# Mutating a minibinder against a bacterial FAS1-like dehydratase domain

The target is a bacterial FAS1-like dehydratase domain-containing protein.

Target sequence: MYFEELKTGQSFALAGVTITEEQVRSFAEQYDPLRLHLDEEYAKTTRFGAIIAPGVMSFMLLWKQFLKWDVFGEQTVAGKSTKIEWFAPVFVGDVLSGEARITDTRVHNAYNGIVEVTVDIYNQKGGHVIRDVTETVVARRKE

Starting binder sequence: GKIKMTVKAKFYKDEDGNYVLTLSASGNNGKNMKSPIIFGNMSEEEARKKAEKFIKKFKEQAEEYILQN

Here is the predicted structure of the unmutated complex.
């Protein structure tokens, strides 16, 4: 969709993703090598009591589900900003689902608009675990 | 699978003149999913064509959520 075709108030449901031990280990070893994510014996001693998933990993898994909608298509120009807030821990075996909403649109220039996508992510118990606000640069319709 | 899913799609024009696609899915396992999609500044023909794409994308999401998890 071009920038002018997008409206606030629409939403895109995000399929549930099961958080696996392999995903946590692979991501954490490469990008977030904290004992909280990698060391089962250490994690048992923390207030969490078990391995927790890297917060960025959990967001990226649900962002991928939004990208599968292909809402902007080839009109995607670039990312502009991303702000992620984490409200609760995510454990191995949790099932995360969510919703991506168009929450703002604004003209940038003659060629581009900026679209605000708000992603809310929940665990299998209905707990709100993540809010992301991503601004994407989207092409304007030409004649 | 043992789990069954129903998908419903409704396409209409709202009071503001936008075309709207209301998507819902429900499983006999109690899982549910909804996506209201609004099409601004396009003809009915364009909106219906894009709606066909988004119905397919919604079914894929619903299958992953309801049937696989």
């Amino acid at each position: 969709m071009y920038f002018e075709e997008l409206k606030t108030g629409q939403s895109f449901a995000l399929a549930g993703v099961t958080i696996t031990e392999e995903q946590v280990r692979s991501f954490a070893e490469q990008y977030d090598p904290l004992r909280l994510h990698l060391d089962e014996e250490y994690a048992k001693t923390t207030r969490f009591g078990a391995i927790i998933a890297p917060g960025v990993m959990s967001f990226m898994l649900l962002w991928k589900q939004f990208l599968k909608w292909d809402v902007f298509g080839e009109q995607t120009v670039a990312g502009k900003s991303t702000k992620i807030e984490w409200f609760a821990p995510v454990f191995v075996g949790d099932v995360l689902s969510g919703e991506a909403r168009i929450t703002d649109t604004r003209v940038h220039n003659a060629y581009n608009g900026i679209v605000e996508v708000t992603v809310d992510i929940y665990n299998q118990k209905g707990g709100h675990v993540i809010r992301d606000v991503t601004e994407t640069v989207v092409a304007r319709r030409k004649e | 699978g043992k789990i069954k899913m129903t998908v419903k799609a409704k396409f209409y024009k709202d009071e503001d003149g936008n075309y709207v696609l209301t998507l819902s899915a429900s499983g006999n396992n109690g899982k549910n999913m909804k996506s209201p999609i609004i099409f601004g500044n396009m003809s009915e023909e364009e909106a219906r064509k894009k709606a066909e794409k988004f119905i397919k994308k919604f079914k894929e999401q619903a299958e992953e959520y309801i049937l696989q998890n």

All structures and binding effects described here are computed predictions rather than measurements.

## 1. Asn18 to Asp, Gln68 to Asn

With binder Asn18 changed to Asp and Gln68 to Asn, predicted binding is stronger. On strand 2, Asn18 only grazes target Lys7, whereas the negatively charged Asp forms a salt bridge with it. Binder position 68, on the helix, has no stable contact in either form. The charge pair is the likelier cause, though it is not tested alone. This mutant becomes the parent.

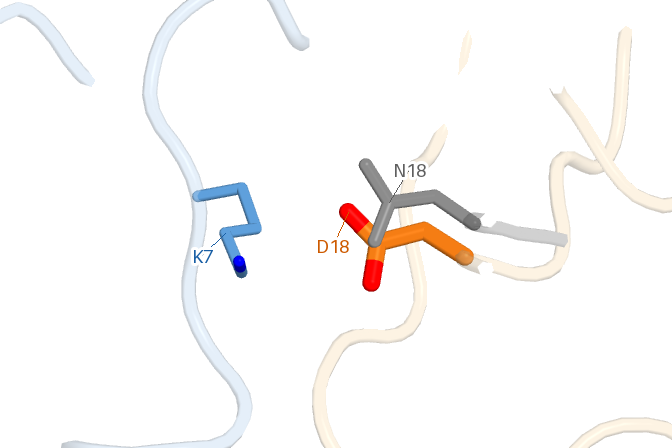
Binder Asn18 to Asp beside target Lys7, with the old side chain gray, the new one orange and the target blue. Here and below, any dashes link polar atoms that lie close in one sampled model; the description keeps to bonds found in a majority of the models.

## 2. Phe39 to Gln, Tyr65 to Glu

Mutating Phe39 to Gln and Tyr65 to Glu is predicted to destabilize the complex greatly. In the parent, Phe39 on strand 3 brushes target Met1 and Glu5, while Tyr65 on the helix rests against target Ala15 and Ser97. The mutant cannot be placed reliably, so harm from trading aromatic rings for polar groups is only an inference. The parent stays.

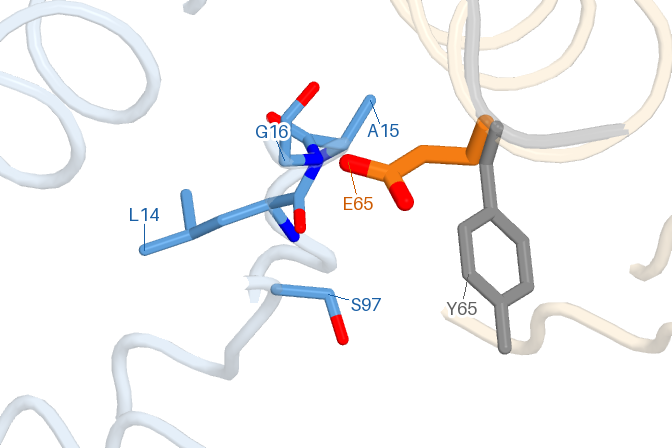
Tyr65 to Glu, overlaid on the parent's pose, near target Leu14, Ala15, Gly16 and Ser97.

## 3. Lys4 to Ile, Tyr65 to His

Lys4 to Ile with Tyr65 to His increases predicted affinity. His65 keeps the packing against target Ala15, gives up target Ser97 and hydrogen bonds to the backbone of target Gly16, as binder Asn69 now does too. A smaller, polar ring may suit this exposed backbone. Binder loop position 4 makes no lasting contact either way. Both mutations carry forward.

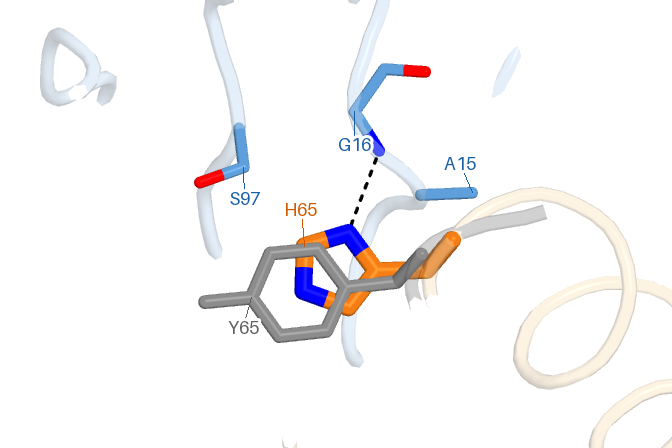
Tyr65 to His near target Ala15, Gly16 and Ser97.

## 4. Ile38 to Thr, His65 to Tyr

When Ile38 changes to Thr and His65 to Tyr, computed binding goes down sharply. On strand 3, Thr38 retains contact with target Lys7 and its backbone hydrogen bond to target Gln10, but stops packing against target Gly9 and Gln10. Tyr65 lies against target Ala15, Gly16 and Ser97 without histidine's hydrogen bond. Either loss could matter, and neither mutation is kept.

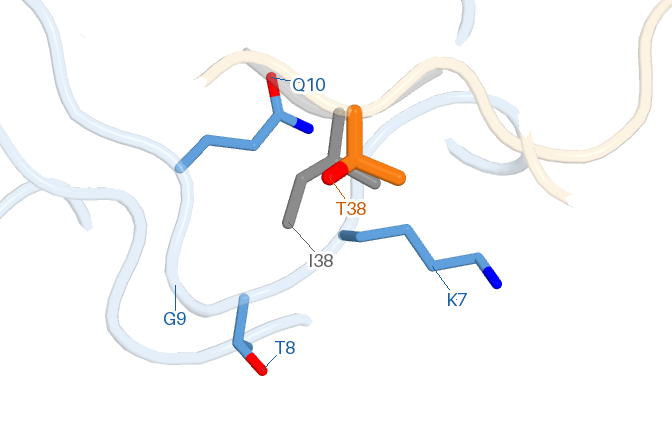
Ile38 to Thr beside target Lys7, Thr8, Gly9 and Gln10.

## 5. Asn41 to Ile, Gln61 to Val

The mutant combining Asn41 to Ile and Gln61 to Val is expected to be a much weaker binder. Loop residue Asn41 hydrogen bonds to the backbone of target Glu4; Ile can bond only through its own backbone, here to target Glu4 and Arg141. On the helix, Val61 still touches target Ala15 and Trp69 but loses glutamine's bonds to the target backbone at Ala15 and Gln65. Packing also shifts along binder strand 3, so no single cause stands out. The parent is retained.

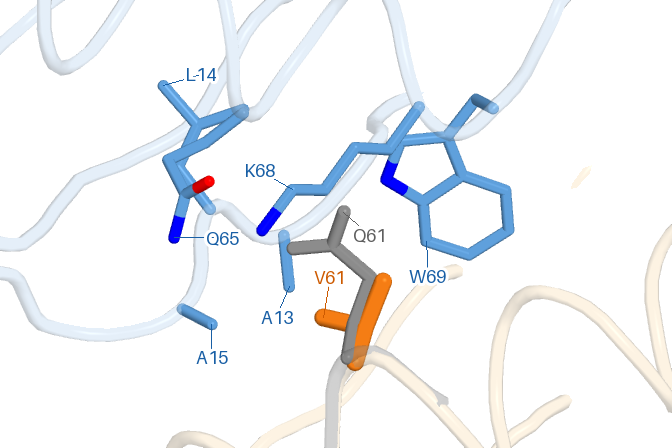
Gln61 to Val among target Ala15, Gln65, Lys68 and Trp69.

## 6. Asn41 to Phe, Met42 to Leu

Asn41 to Phe plus Met42 to Leu makes predicted binding far weaker. In the parent these loop residues hold target Glu4 by a hydrogen bond and target Glu5 by packing, respectively. A bulky ring may fit this acidic patch poorly, but no dependable model of the complex emerges to show it. Both mutations are dropped.

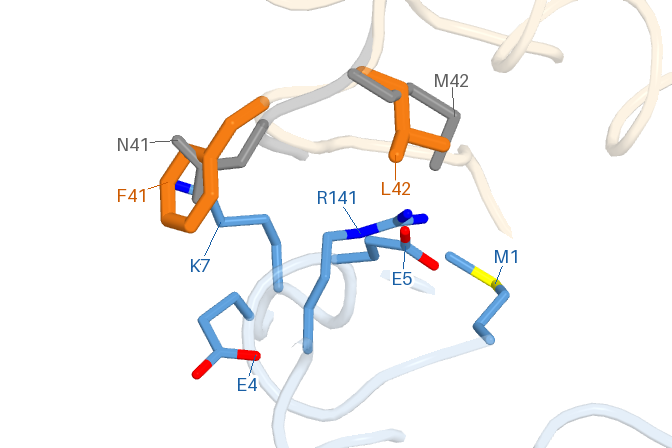
Asn41 to Phe and Met42 to Leu, overlaid on the parent's pose, near target Glu4, Glu5 and Arg141.

## 7. Ile37 to Pro, Phe58 to Ile

After Ile37 to Pro and Phe58 to Ile, predicted affinity decreases steeply. Both original residues contact target Trp69, and Ile37 also meets target Phe12. Proline lacks a backbone NH and may distort strand 3 where it pairs with the target, although the mutant's placement is too uncertain to confirm this. The parent stands.

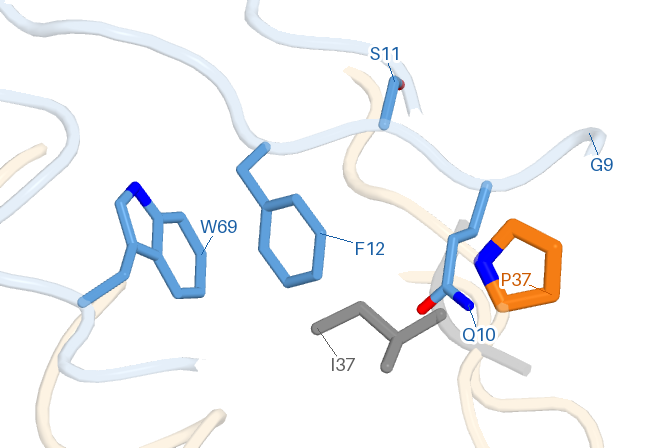
Ile37 to Pro, overlaid on the parent's pose, near target Gln10, Ser11, Phe12 and Trp69.

## 8. Met42 to His, Lys57 to Met

Changing Met42 to His and Lys57 to Met is predicted to destabilize the complex. His42 still packs against target Glu5. On the helix, Met57 keeps contact with target Trp69 but cannot donate lysine's hydrogen bond to the backbone of target Lys68. That loss may outweigh gains elsewhere, including a salt bridge from binder Lys50 to target Glu5. The mutant is set aside.

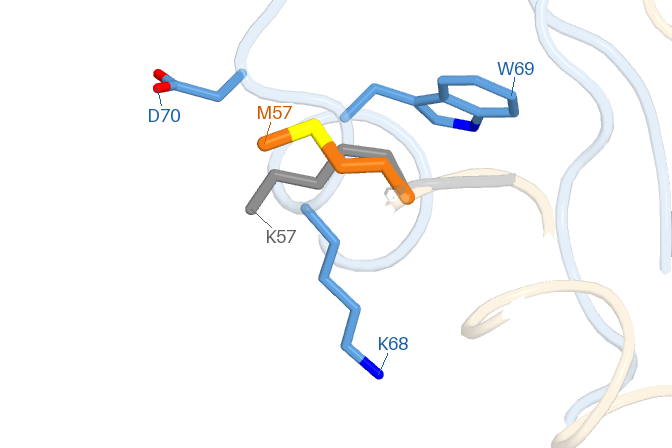
Lys57 to Met beside target Lys68, Trp69 and Asp70.

## 9. Met42 to Phe, Phe54 to Trp

With Met42 to Phe and Phe54 to Trp, computed binding goes far down. The parent's Met42 touches target Glu5, and its helix residue Phe54 nestles among target Met1, Trp69 and Val71. Larger side chains may crowd these sites, but the mutant has no trustworthy pose to check. The parent is unchanged.

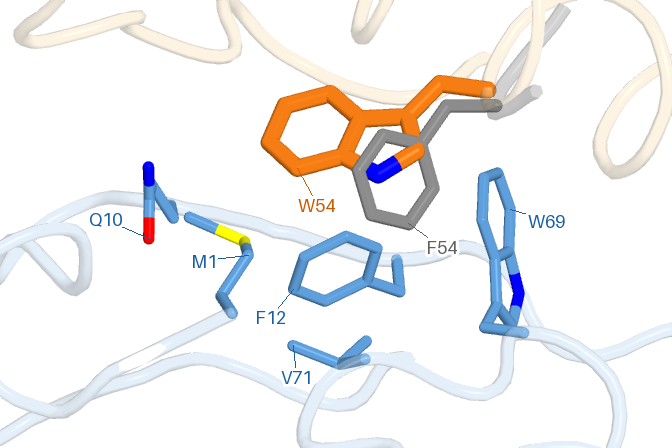
Phe54 to Trp among target Met1, Phe12, Trp69 and Val71.

## 10. Pro36 to Arg, Gly40 to Ala

Together, Pro36 to Arg and Gly40 to Ala are predicted to stabilize the complex. On strand 3, Arg36 keeps the backbone pairing with target Ser11 and adds a hydrogen bond to it, plausibly through the backbone NH that proline lacks. In the loop, Ala40 preserves the backbone bond to target Glu5 and adds packing against target Glu5 and Lys7. Either could help, and both enter the parent.

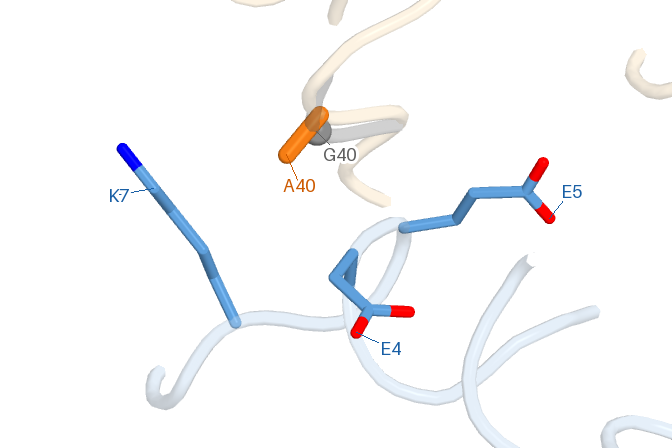
Gly40 to Ala beside target Glu4, Glu5 and Lys7.

## 11. Asn32 to Asp, Gln61 to Phe

Asn32 to Asp with Gln61 to Phe leaves predicted affinity about the same. Position 32 on binder strand 3 has no persistent target partner in either form. Phe61 gives up the hydrogen bonds to target Ala15 and Gln65 and lies against target Lys68 and Trp69, so ring packing may offset the lost polar contacts. Neither mutation is adopted.

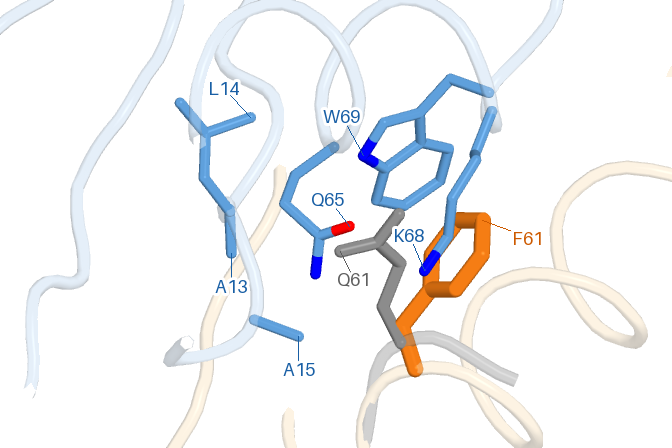
Gln61 to Phe among target Ala15, Gln65, Lys68 and Trp69.

## 12. Glu46 to Ser, Phe58 to Ile

A mutant carrying Glu46 to Ser and Phe58 to Ile, both on the helix, is expected to be a weaker binder. Short, neutral Ser46 loses the salt bridge to target Arg141. Ile58 still reaches target Trp69, though without an aromatic face. Either change could account for the decline, and the parent stays.

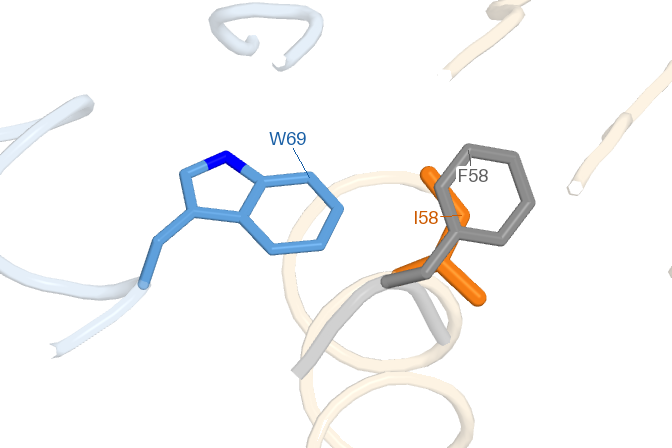
Phe58 to Ile beside target Trp69.

## 13. Arg36 to Lys, Ile38 to Thr

On mutating Arg36 to Lys and Ile38 to Thr, computed binding barely moves. Lys36 makes the same backbone bonds to target Ser11, and Thr38 preserves the contacts with target Lys7 and Gln10. This tolerance hints that His65 to Tyr is the costlier change in mutant 4, although the parents differ. Neither mutation carries forward.

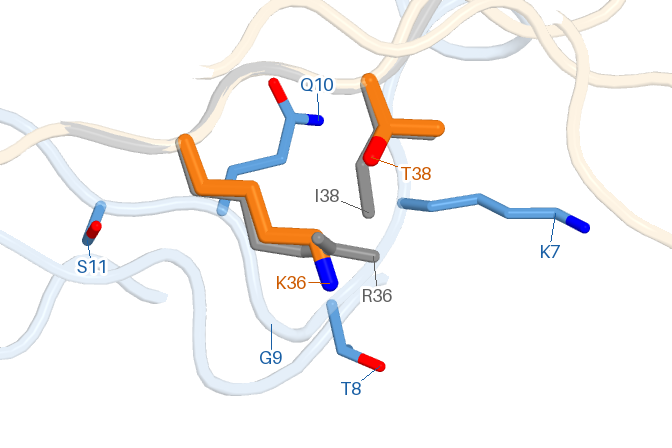
Arg36 to Lys and Ile38 to Thr along target Lys7 through Ser11.

## 14. Phe54 to Ala, Asn69 to Ser

Phe54 to Ala with Asn69 to Ser gives much weaker predicted binding. Alanine removes the ring that meets target Met1, Trp69 and Val71, probably leaving a hydrophobic gap. At the binder's tail, serine may be too short to keep asparagine's bond to target Gly16. Both ideas are tentative because the mutant does not dock convincingly. The parent is kept.

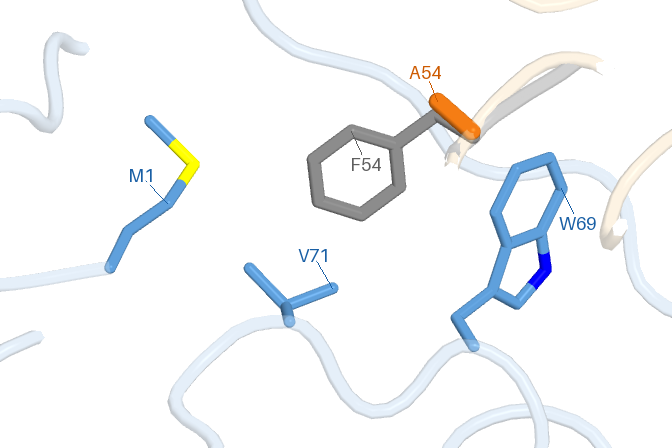
Phe54 to Ala, overlaid on the parent's pose, near target Met1, Trp69 and Val71.

## 15. Asn41 to His, His65 to Ala

With Asn41 to His and His65 to Ala, predicted affinity decreases. His41 only skims target Glu4, Glu5 and Arg141, losing asparagine's bond to the Glu4 backbone. Ala65 touches target Ala15 but no longer bonds to target Gly16. The missing hydrogen bonds plausibly explain the result, and both mutations are discarded.

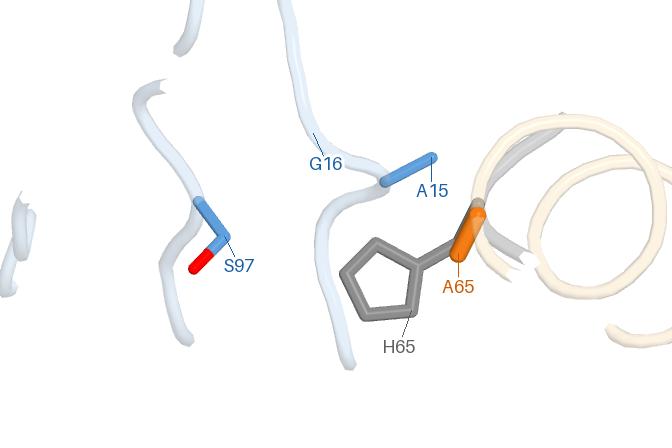
His65 to Ala near target Ala15, Gly16 and Ser97.

## 16. Met42 to Lys, Glu64 to Leu

Met42 to Lys and Glu64 to Leu are together predicted to destabilize the complex severely. Lys42 gains a salt bridge to target Glu5 but sits near the positive target Arg141, which loses its bridge to binder Glu46. On the helix, Leu64 still touches target Ala15 but forfeits a hydrogen bond to target Gln65 and a salt bridge to target Lys68. Disrupted charge pairing at either site may be responsible. The parent remains.

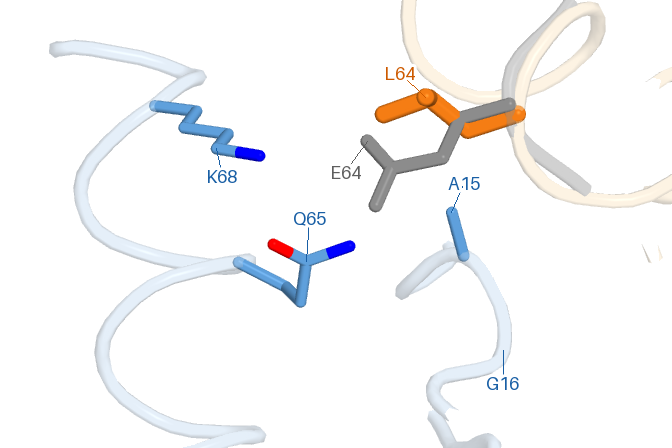
Glu64 to Leu among target Ala15, Gly16, Gln65 and Lys68.

## The resulting design

The best design is mutant 10, with far stronger predicted binding than the start. It carries Lys4 to Ile, Asn18 to Asp, Pro36 to Arg, Gly40 to Ala, Tyr65 to His and Gln68 to Asn.

Final binder sequence: GKIIMTVKAKFYKDEDGDYVLTLSASGNNGKNMKSRIIFANMSEEEARKKAEKFIKKFKEQAEEHILNN

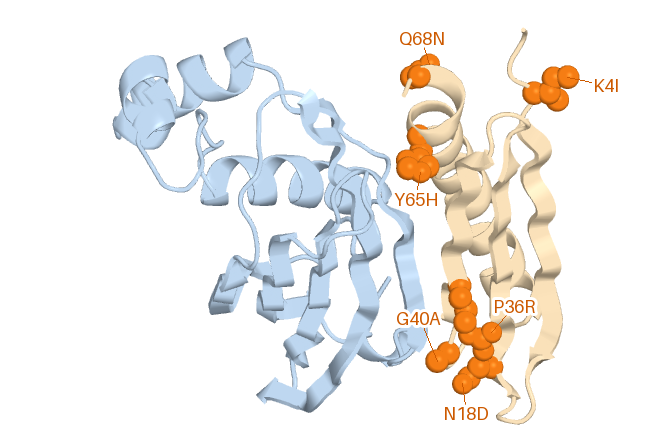
The final complex, with the target pale blue, the binder pale orange and side chains that differ from the start as orange spheres.

## What this target wants from a binder

Because the mutations come in pairs, preferences at single positions are inferences. The predictions favor a binder strand and loop, positions 35 to 41, that hydrogen bond along target Ala13, Ser11, Gln10, Glu5 and Glu4. Arg or Lys fits at binder position 36, Ile at 37, Ala at 40 and Asn at 41, while 38 can accept Thr in at least one setting.

On the binder helix, the predictions favor Phe54 and Phe58 against the hydrophobic patch around target Trp69, with Lys57 and His65 bonding to exposed target backbone. Binder position 61 accommodates Gln or Phe. Complementary charges surround this core: binder Asp18 with target Lys7, binder Glu46 with target Arg141, binder Lys53 with target Asp70, and binder Glu64 with target Lys68.

The predictions argue against proline in the pairing strand, a much larger or smaller side chain at binder position 54, and removing the acids at 46 or 64. Every mutant that replaces binder Asn41, Met42 or His65 also has weaker predicted binding.